The starting design is a 77-residue minibinder that sets two helices against the strands and an adjoining loop of a thioesterase domain-containing protein from Bacillales. All structures and changes in binding described here are computed predictions, and none has been measured.

Target: MTEKHDVRSPFWDHIRIEEIEAHDGQSEIRCEIFQNLLNSAGVVHGGALATLVDASIGSAVRSTLDLSTQTSATVDLNIKYIKAGRGTVLTAKASLAHRGRTLVVGNSEIYDDQQNLVAIGSATFMILKRKQ

Starting design: GVEIEIEDVNNFRLRFKDEDGNELYEIAQDGDEVSVTITSKDPNDIKDAQLLHQLMRQATDPARKQYLLDIVEMPAN

This is the structural model for those sequences.
Amino acid sequence: MTEKHDVRSPFWDHIRIEEIEAHDGQSEIRCEIFQNLLNSAGVVHGGALATLVDASIGSAVRSTLDLSTQTSATVDLNIKYIKAGRGTVLTAKASLAHRGRTLVVGNSEIYDDQQNLVAIGSATFMILKRKQ
Amino acid sequence: GVEIEIEDVNNFRLRFKDEDGNELYEIAQDGDEVSVTITSKDPNDIKDAQLLHQLMRQATDPARKQYLLDIVEMPAN
């Protein structure tokens, strides 16, 4: 008998990231805005936004992998901050611009409660074989 | 797979091959010059080659270059 056991990422728990969907190289993740994510000015910390870019693109990448034999690693991450993050929730939507045998390039857009664009980002991931 | 020859972070040759052993593309660095040779006609292989070429050209910090080489070497071993 085979069962899949999902192990929650401690980091996703600490940041309060939730994967809403991930399929066919697209993803949507949600993040609750709470006090620990705010900077001294009371807006979402730029590091939290960068984390959402990495997480959303990572989810999109994973949706194209054979997870029994493959994993991935972030090679680089770029973010542009557009608007101060405010409200109660952030939504990051990612898609893949390139998916080869070795490299994956993704883009992400982060939106607030009012669907204002807060940040955009891109990342390159490398596809790795898992050791069995 | 990948056929790998690394002397150091500025002198290496990476030859990427498909499951049948056919050459797809090669990334090489000889001192300051990073080159790419693309044999595959598959658009995804061509784009992978171009992206990796750009990553290697832009990785001027030795630690960054080593990181990239370590990642590439992992799938080949």

On the binder's first helix, D48 hydrogen bonds to target H98 and to the backbone of target R101, T102 and L103. Binder K47 lies against target H98, L51 against target H98, L103 and V105, and L55 against target V75 and L103. Target R101 forms salt bridges with binder E19 and D45 and rests on binder L24. From the second helix, R64 and Y67 hydrogen bond to the backbone of target V75 and T74, respectively, while I71 and V72 meet target M126. Each trial is compared with the reference, the best design so far, which is initially the starting design.

Trial 1 changes I to W at position 71, where the isoleucine touches target M126. With this edit, the binder is predicted to hold the target about as strongly as before. The tryptophan contacts target A73 and L128 instead of M126, and binder P75 reaches target K131. The gains may simply offset the loss, and the edit is not kept.

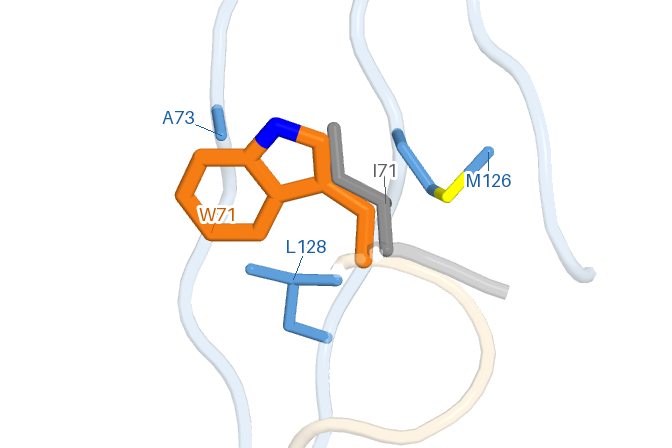
I to W at position 71, with the old side chain in gray, the new one in orange and target A73, M126 and L128 in blue. Here and below, any dashes link polar atoms that lie close in one sampled model; a bond that most other predictions lack is treated as absent in the text.

Trial 2 changes L to A at position 68, a second-helix residue that only grazes target V75. The edit is expected to lower affinity and is set aside. Alanine makes no lasting target contact, and binder L55 loses target L103. The leucine may therefore support neighbouring interface residues despite having little contact of its own.

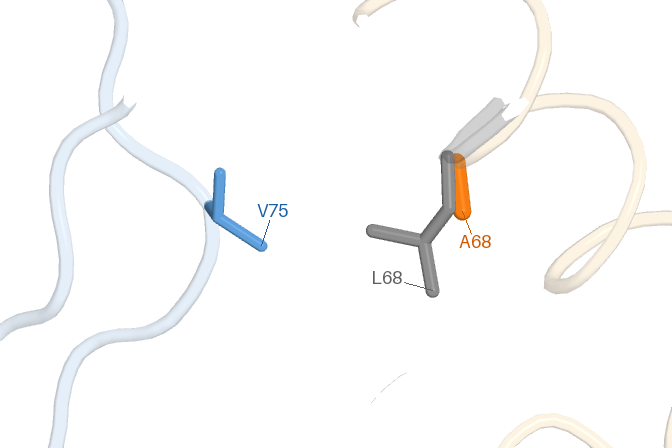
L to A at position 68, beside target V75.

Trial 3 changes K to R at position 47, on the first helix against target H98. This variant should bind about as well as the reference, which stays in place. Arginine keeps the same partner, and binder I71 picks up target L128. Either long, basic side chain seems able to lie along the histidine.

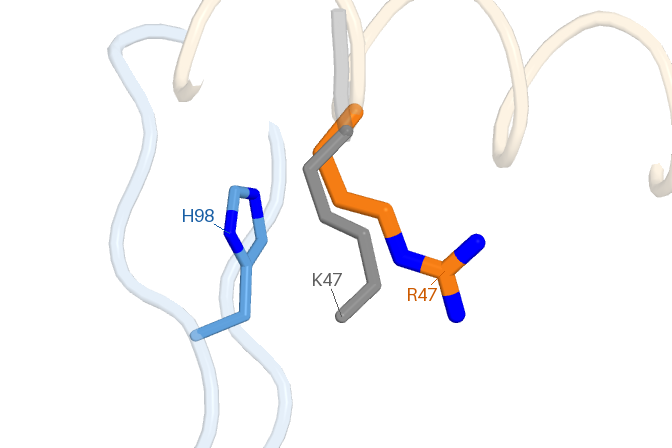
K to R at position 47, beside target H98.

Trial 4 changes L to H at position 51, where the leucine sits among target H98, L103 and V105. Set against the reference, the variant is computed to bind less well, so leucine stays. Histidine retains target H98 and V105, but both it and binder L55 lose target L103. A flat, polar ring probably fits this largely hydrophobic patch poorly.

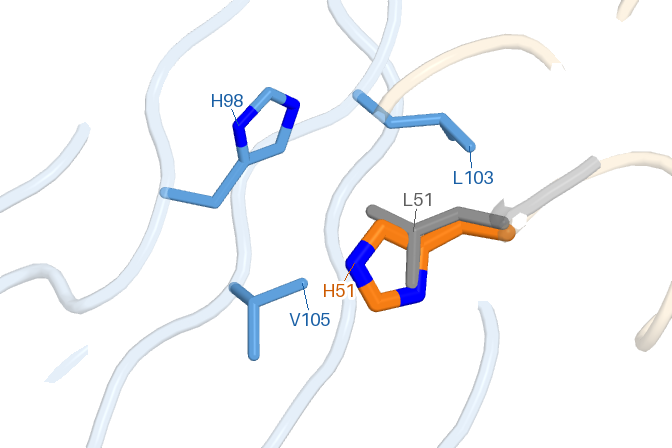
L to H at position 51, with target H98, L103 and V105.

Trial 5 changes Y to F at position 25, on the binder's third strand, in marginal contact with target T102. The prediction flags this variant as probably indistinguishable from the reference, and it is not adopted. Phenylalanine has no persistent target contact, which suggests that the tyrosine hydroxyl contributes little.

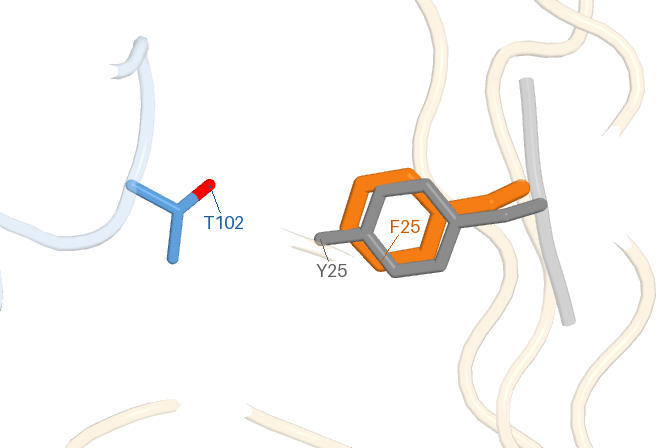
Y to F at position 25, near target T102.

Trial 6 changes L to F at position 52, a first-helix residue that just brushes target L103. The edit does essentially nothing to predicted binding, and the reference stands. The ring reaches target T102, L103 and M126, while binder L51 loses target L103. Its new contacts may come at its neighbour's expense.

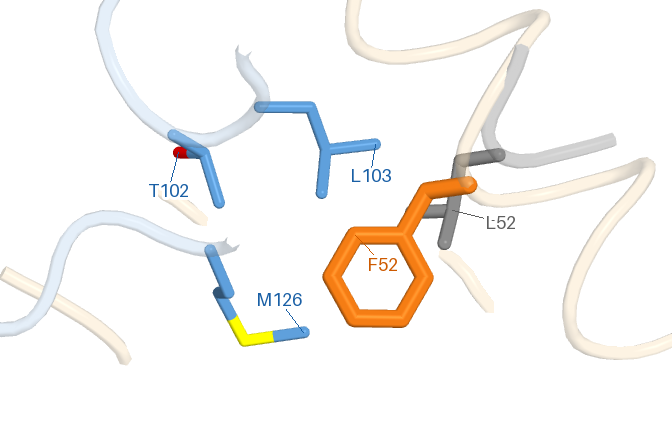
L to F at position 52, with target T102, L103 and M126.

Trial 7 changes I to L at position 71, on the second helix against target M126. Edited this way, the binder is predicted to bind far more strongly, and the variant becomes the reference. Leucine keeps target M126 and adds target L128. It matches isoleucine in size but branches farther from the backbone, which may fit these hydrophobic partners better and also favors a helix. Reaching L128 is unlikely to be the whole explanation, since isoleucine does so in trial 3 without benefit.

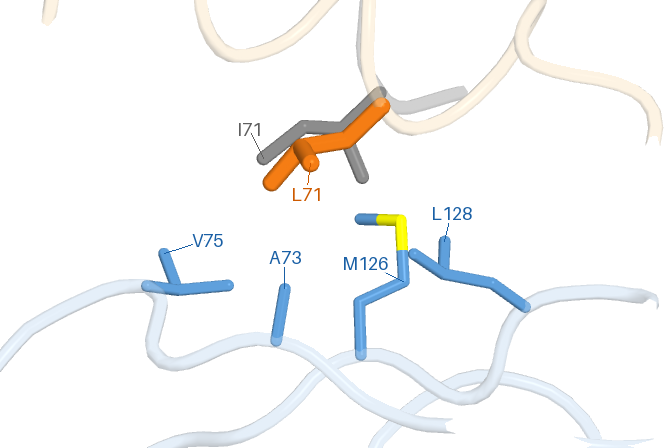
I to L at position 71, with target A73, V75, M126 and L128.

Trial 8 changes P to A at position 75, late in the second helix, where proline lightly touches target K129. The edit is expected to raise affinity, and it joins L71 in the new reference. Alanine rests against target M126, and binder M74 gains a backbone-to-backbone hydrogen bond with target K129. Binder L51 recovers the contact with target V105 seen in the starting design, while binder D48 loses its packing against target T102. Removing proline's constraint plausibly lets the end of the helix settle against the target strand.

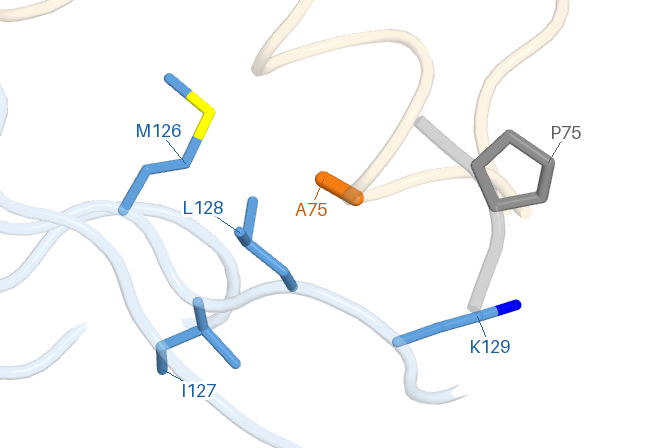
P to A at position 75, with the old binder superimposed on the new pose beside target M126, I127, L128 and K129.

Trial 9 changes L to F at position 71, where leucine now contacts target M126 and L128. The variant should bind less tightly than the reference, so leucine is retained. Phenylalanine keeps both partners and adds target A73, but binder Y67 loses its hydrogen bond to the backbone of target T74. The ring may shift the helix enough to cost more than it adds.

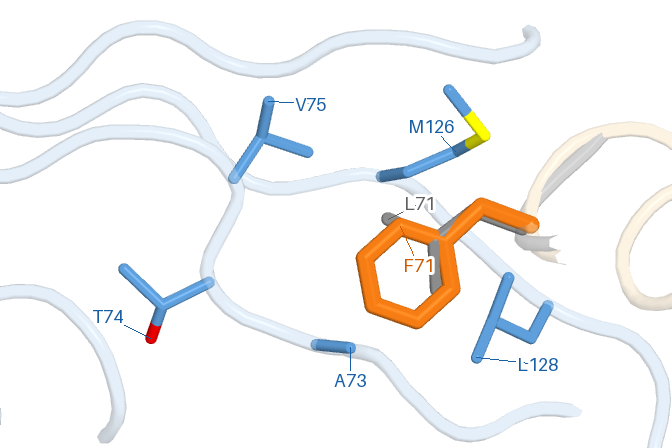
L to F at position 71, with target A73, T74, V75, M126 and L128.

Trial 10 changes D to E at position 48. The aspartate lies against target G100 and L103 and hydrogen bonds to target H98 and the backbone of target R101, T102 and L103. Compared with the reference, the variant's modelled binding is inferior, and the edit is dropped. Glutamate preserves these interactions and adds packing against target T102. Binder N44 gains hydrogen bonds to target H98 and the backbone of target R99, while binder L51 loses target V105. These contacts do not readily explain the result, though the longer side chain may be strained in a site that aspartate already reaches.

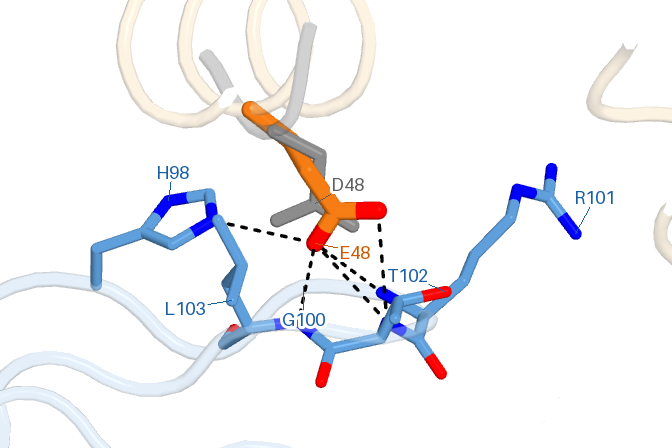
D to E at position 48, with target H98, G100, R101, T102 and L103.

Trial 11 changes V to K at position 72, another second-helix contact with target M126. The variant is flagged as probably far looser than the reference in predicted binding and is discarded. Lysine finds no stable partner on the target. The binder also loses the E19 salt bridge to target R101, the L51 contact with target V105 and the R64 hydrogen bond to the backbone of target V75. In exchange, binder Y67 meets target V75 and binder E73 forms a salt bridge with target K131. A charge at this hydrophobic position appears to disturb the whole pose.

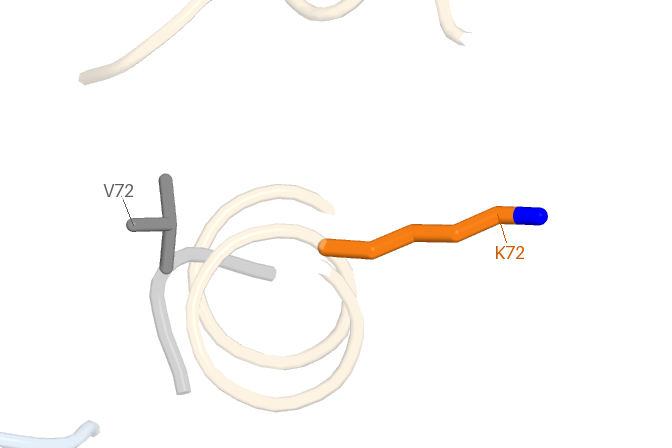
V to K at position 72, with the old binder superimposed on the new pose and no target residue near enough to draw.

Trial 12 changes L to M at position 52, where leucine skims target L103 and M126. The computed effect on binding is essentially nil, and leucine stays. Methionine makes firmer contact with target L103, and binder N44 hydrogen bonds to the backbone of target R99. Together with the phenylalanine variant, this suggests a position that tolerates different hydrophobic shapes without rewarding extra contact.

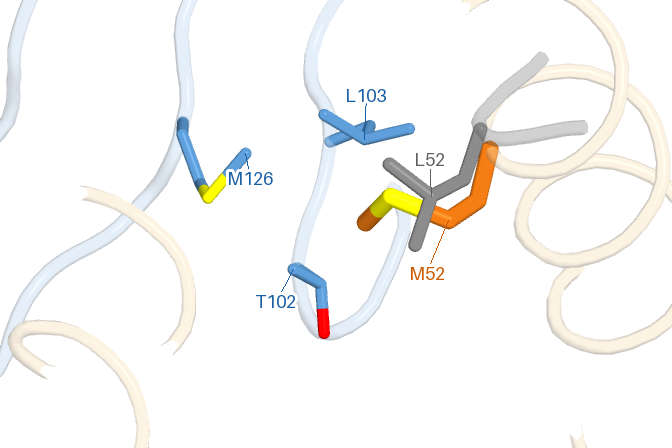
L to M at position 52, with target T102, L103 and M126.

Trial 13 changes D to S at position 45, a first-helix residue salt-bridged to target R101. With serine here, the binder is predicted to bind about as strongly, leaving the reference unchanged. Serine scarcely reaches the arginine, and binder D48 gains packing against target T102. This salt bridge seems dispensable, perhaps because binder E19 still pairs with the same arginine.

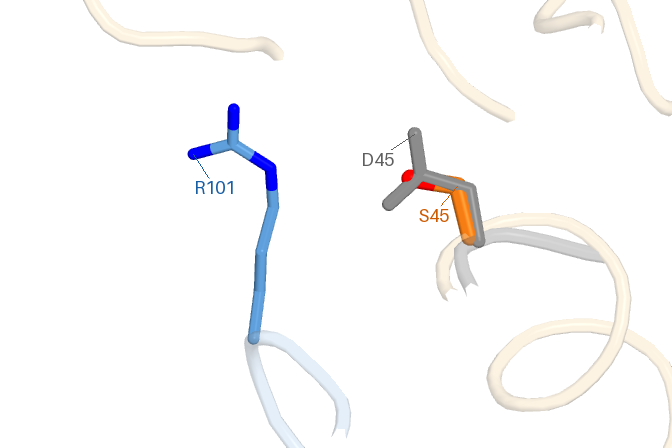
D to S at position 45, beside target R101.

Trial 14 changes D to E at position 45, again replacing the aspartate paired with target R101. The edit is expected to leave affinity intact and is not carried forward. Glutamate keeps the salt bridge and also lies along the arginine, while binder D48 again gains packing against target T102. The similar outcomes for all three residues imply that neither charge nor reach matters much here.

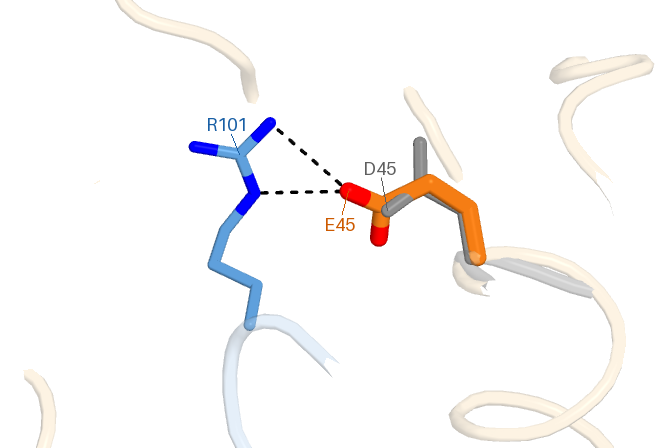
D to E at position 45, beside target R101.

Trial 15 changes R to K at position 57, a first-helix residue without sustained target contact. The variant should bind about as well as the reference, which is retained. Lysine does not engage the target either, so this exchange of positive side chains presumably leaves the interface undisturbed.

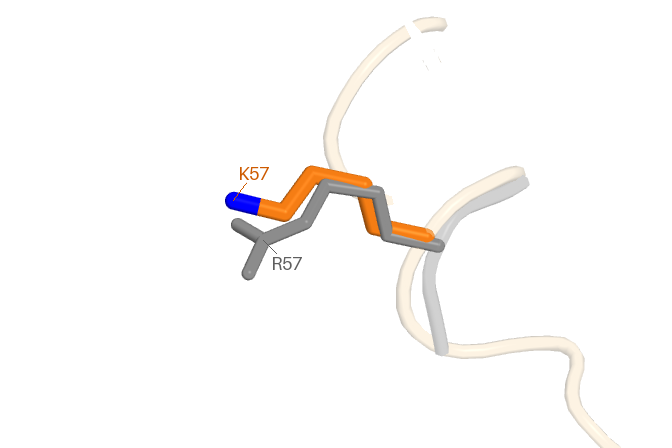
R to K at position 57, with no target residue near enough to draw.

Trial 16 changes L to W at position 55, where the first helix meets target V75 and L103. Against the reference, predicted binding is far inferior, and the edit is rejected. Tryptophan keeps both partners and reaches target T124, while binder L51 loses target V105. The contacts alone do not account for so large a drop, but the bulky indole may crowd a space suited to leucine.

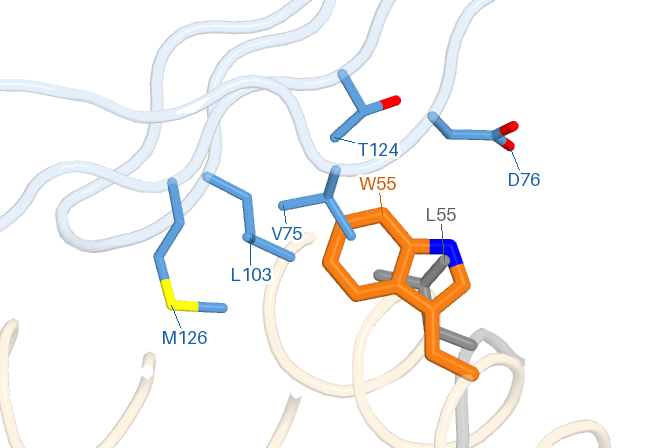
L to W at position 55, with target V75, D76, L103, T124 and M126.

Trial 17 changes K to Y at position 47, where lysine lies against target H98. The prediction marks this variant as probably indistinguishable from the reference, so lysine remains. Tyrosine also contacts the histidine, although binder L51 loses target H98 and V105. The ring's own packing may compensate for those losses.

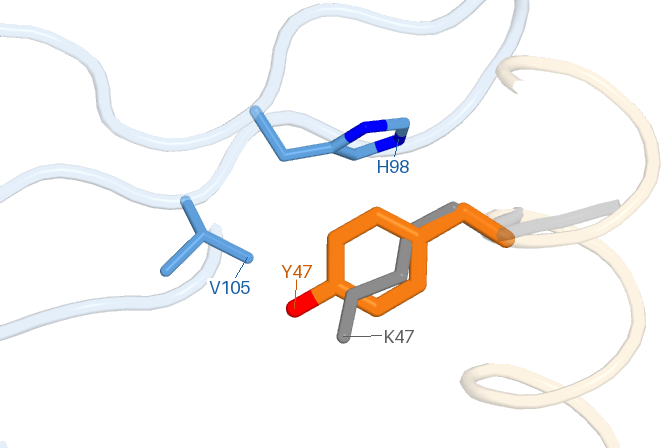
K to Y at position 47, with target H98 and V105.

The best design overall comes from trial 8 and combines I to L at position 71 with P to A at position 75. It is predicted to bind far better than the starting design, and its interface is modelled with confidence.

Final design: GVEIEIEDVNNFRLRFKDEDGNELYEIAQDGDEVSVTITSKDPNDIKDAQLLHQLMRQATDPARKQYLLDLVEMAAN

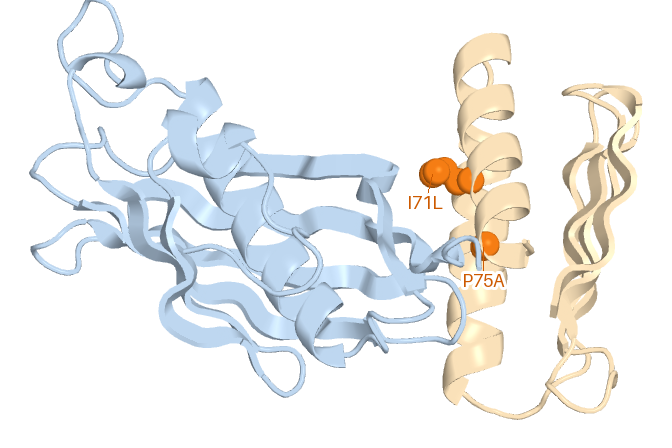
The final complex, with the target in pale blue, the binder in pale orange and the side chains that differ from the start as orange spheres.

For this target, the predictions favor modestly sized aliphatic side chains against the strands, flanked by hydrogen bonds to the target backbone. Around target M126 and L128, the preferred binder residues are leucine at 71, valine at 72 and alanine at 75, with the backbone of binder M74 bonding to that of target K129. Leucines at binder positions 51 and 55 cover target V75, L103 and V105, probably supported by leucine at 68. At the target loop around R101, binder position 48 favors the short aspartate over glutamate. Binder E19, R64 and Y67 are never edited, but their polar contacts disappear in some variants with lower predicted affinity and seem worth preserving.

Binder positions 25, 45, 47, 52 and 57 accept the substitutions tried without clear gain. The predictions argue most strongly against lysine at 72 and tryptophan at 55, and also against histidine at 51, alanine at 68, an aromatic ring in place of leucine at 71 and proline at 75. Larger side chains often touch more of the target without improving predicted binding, so the favored choice is one that fits its site and leaves neighbouring contacts in place.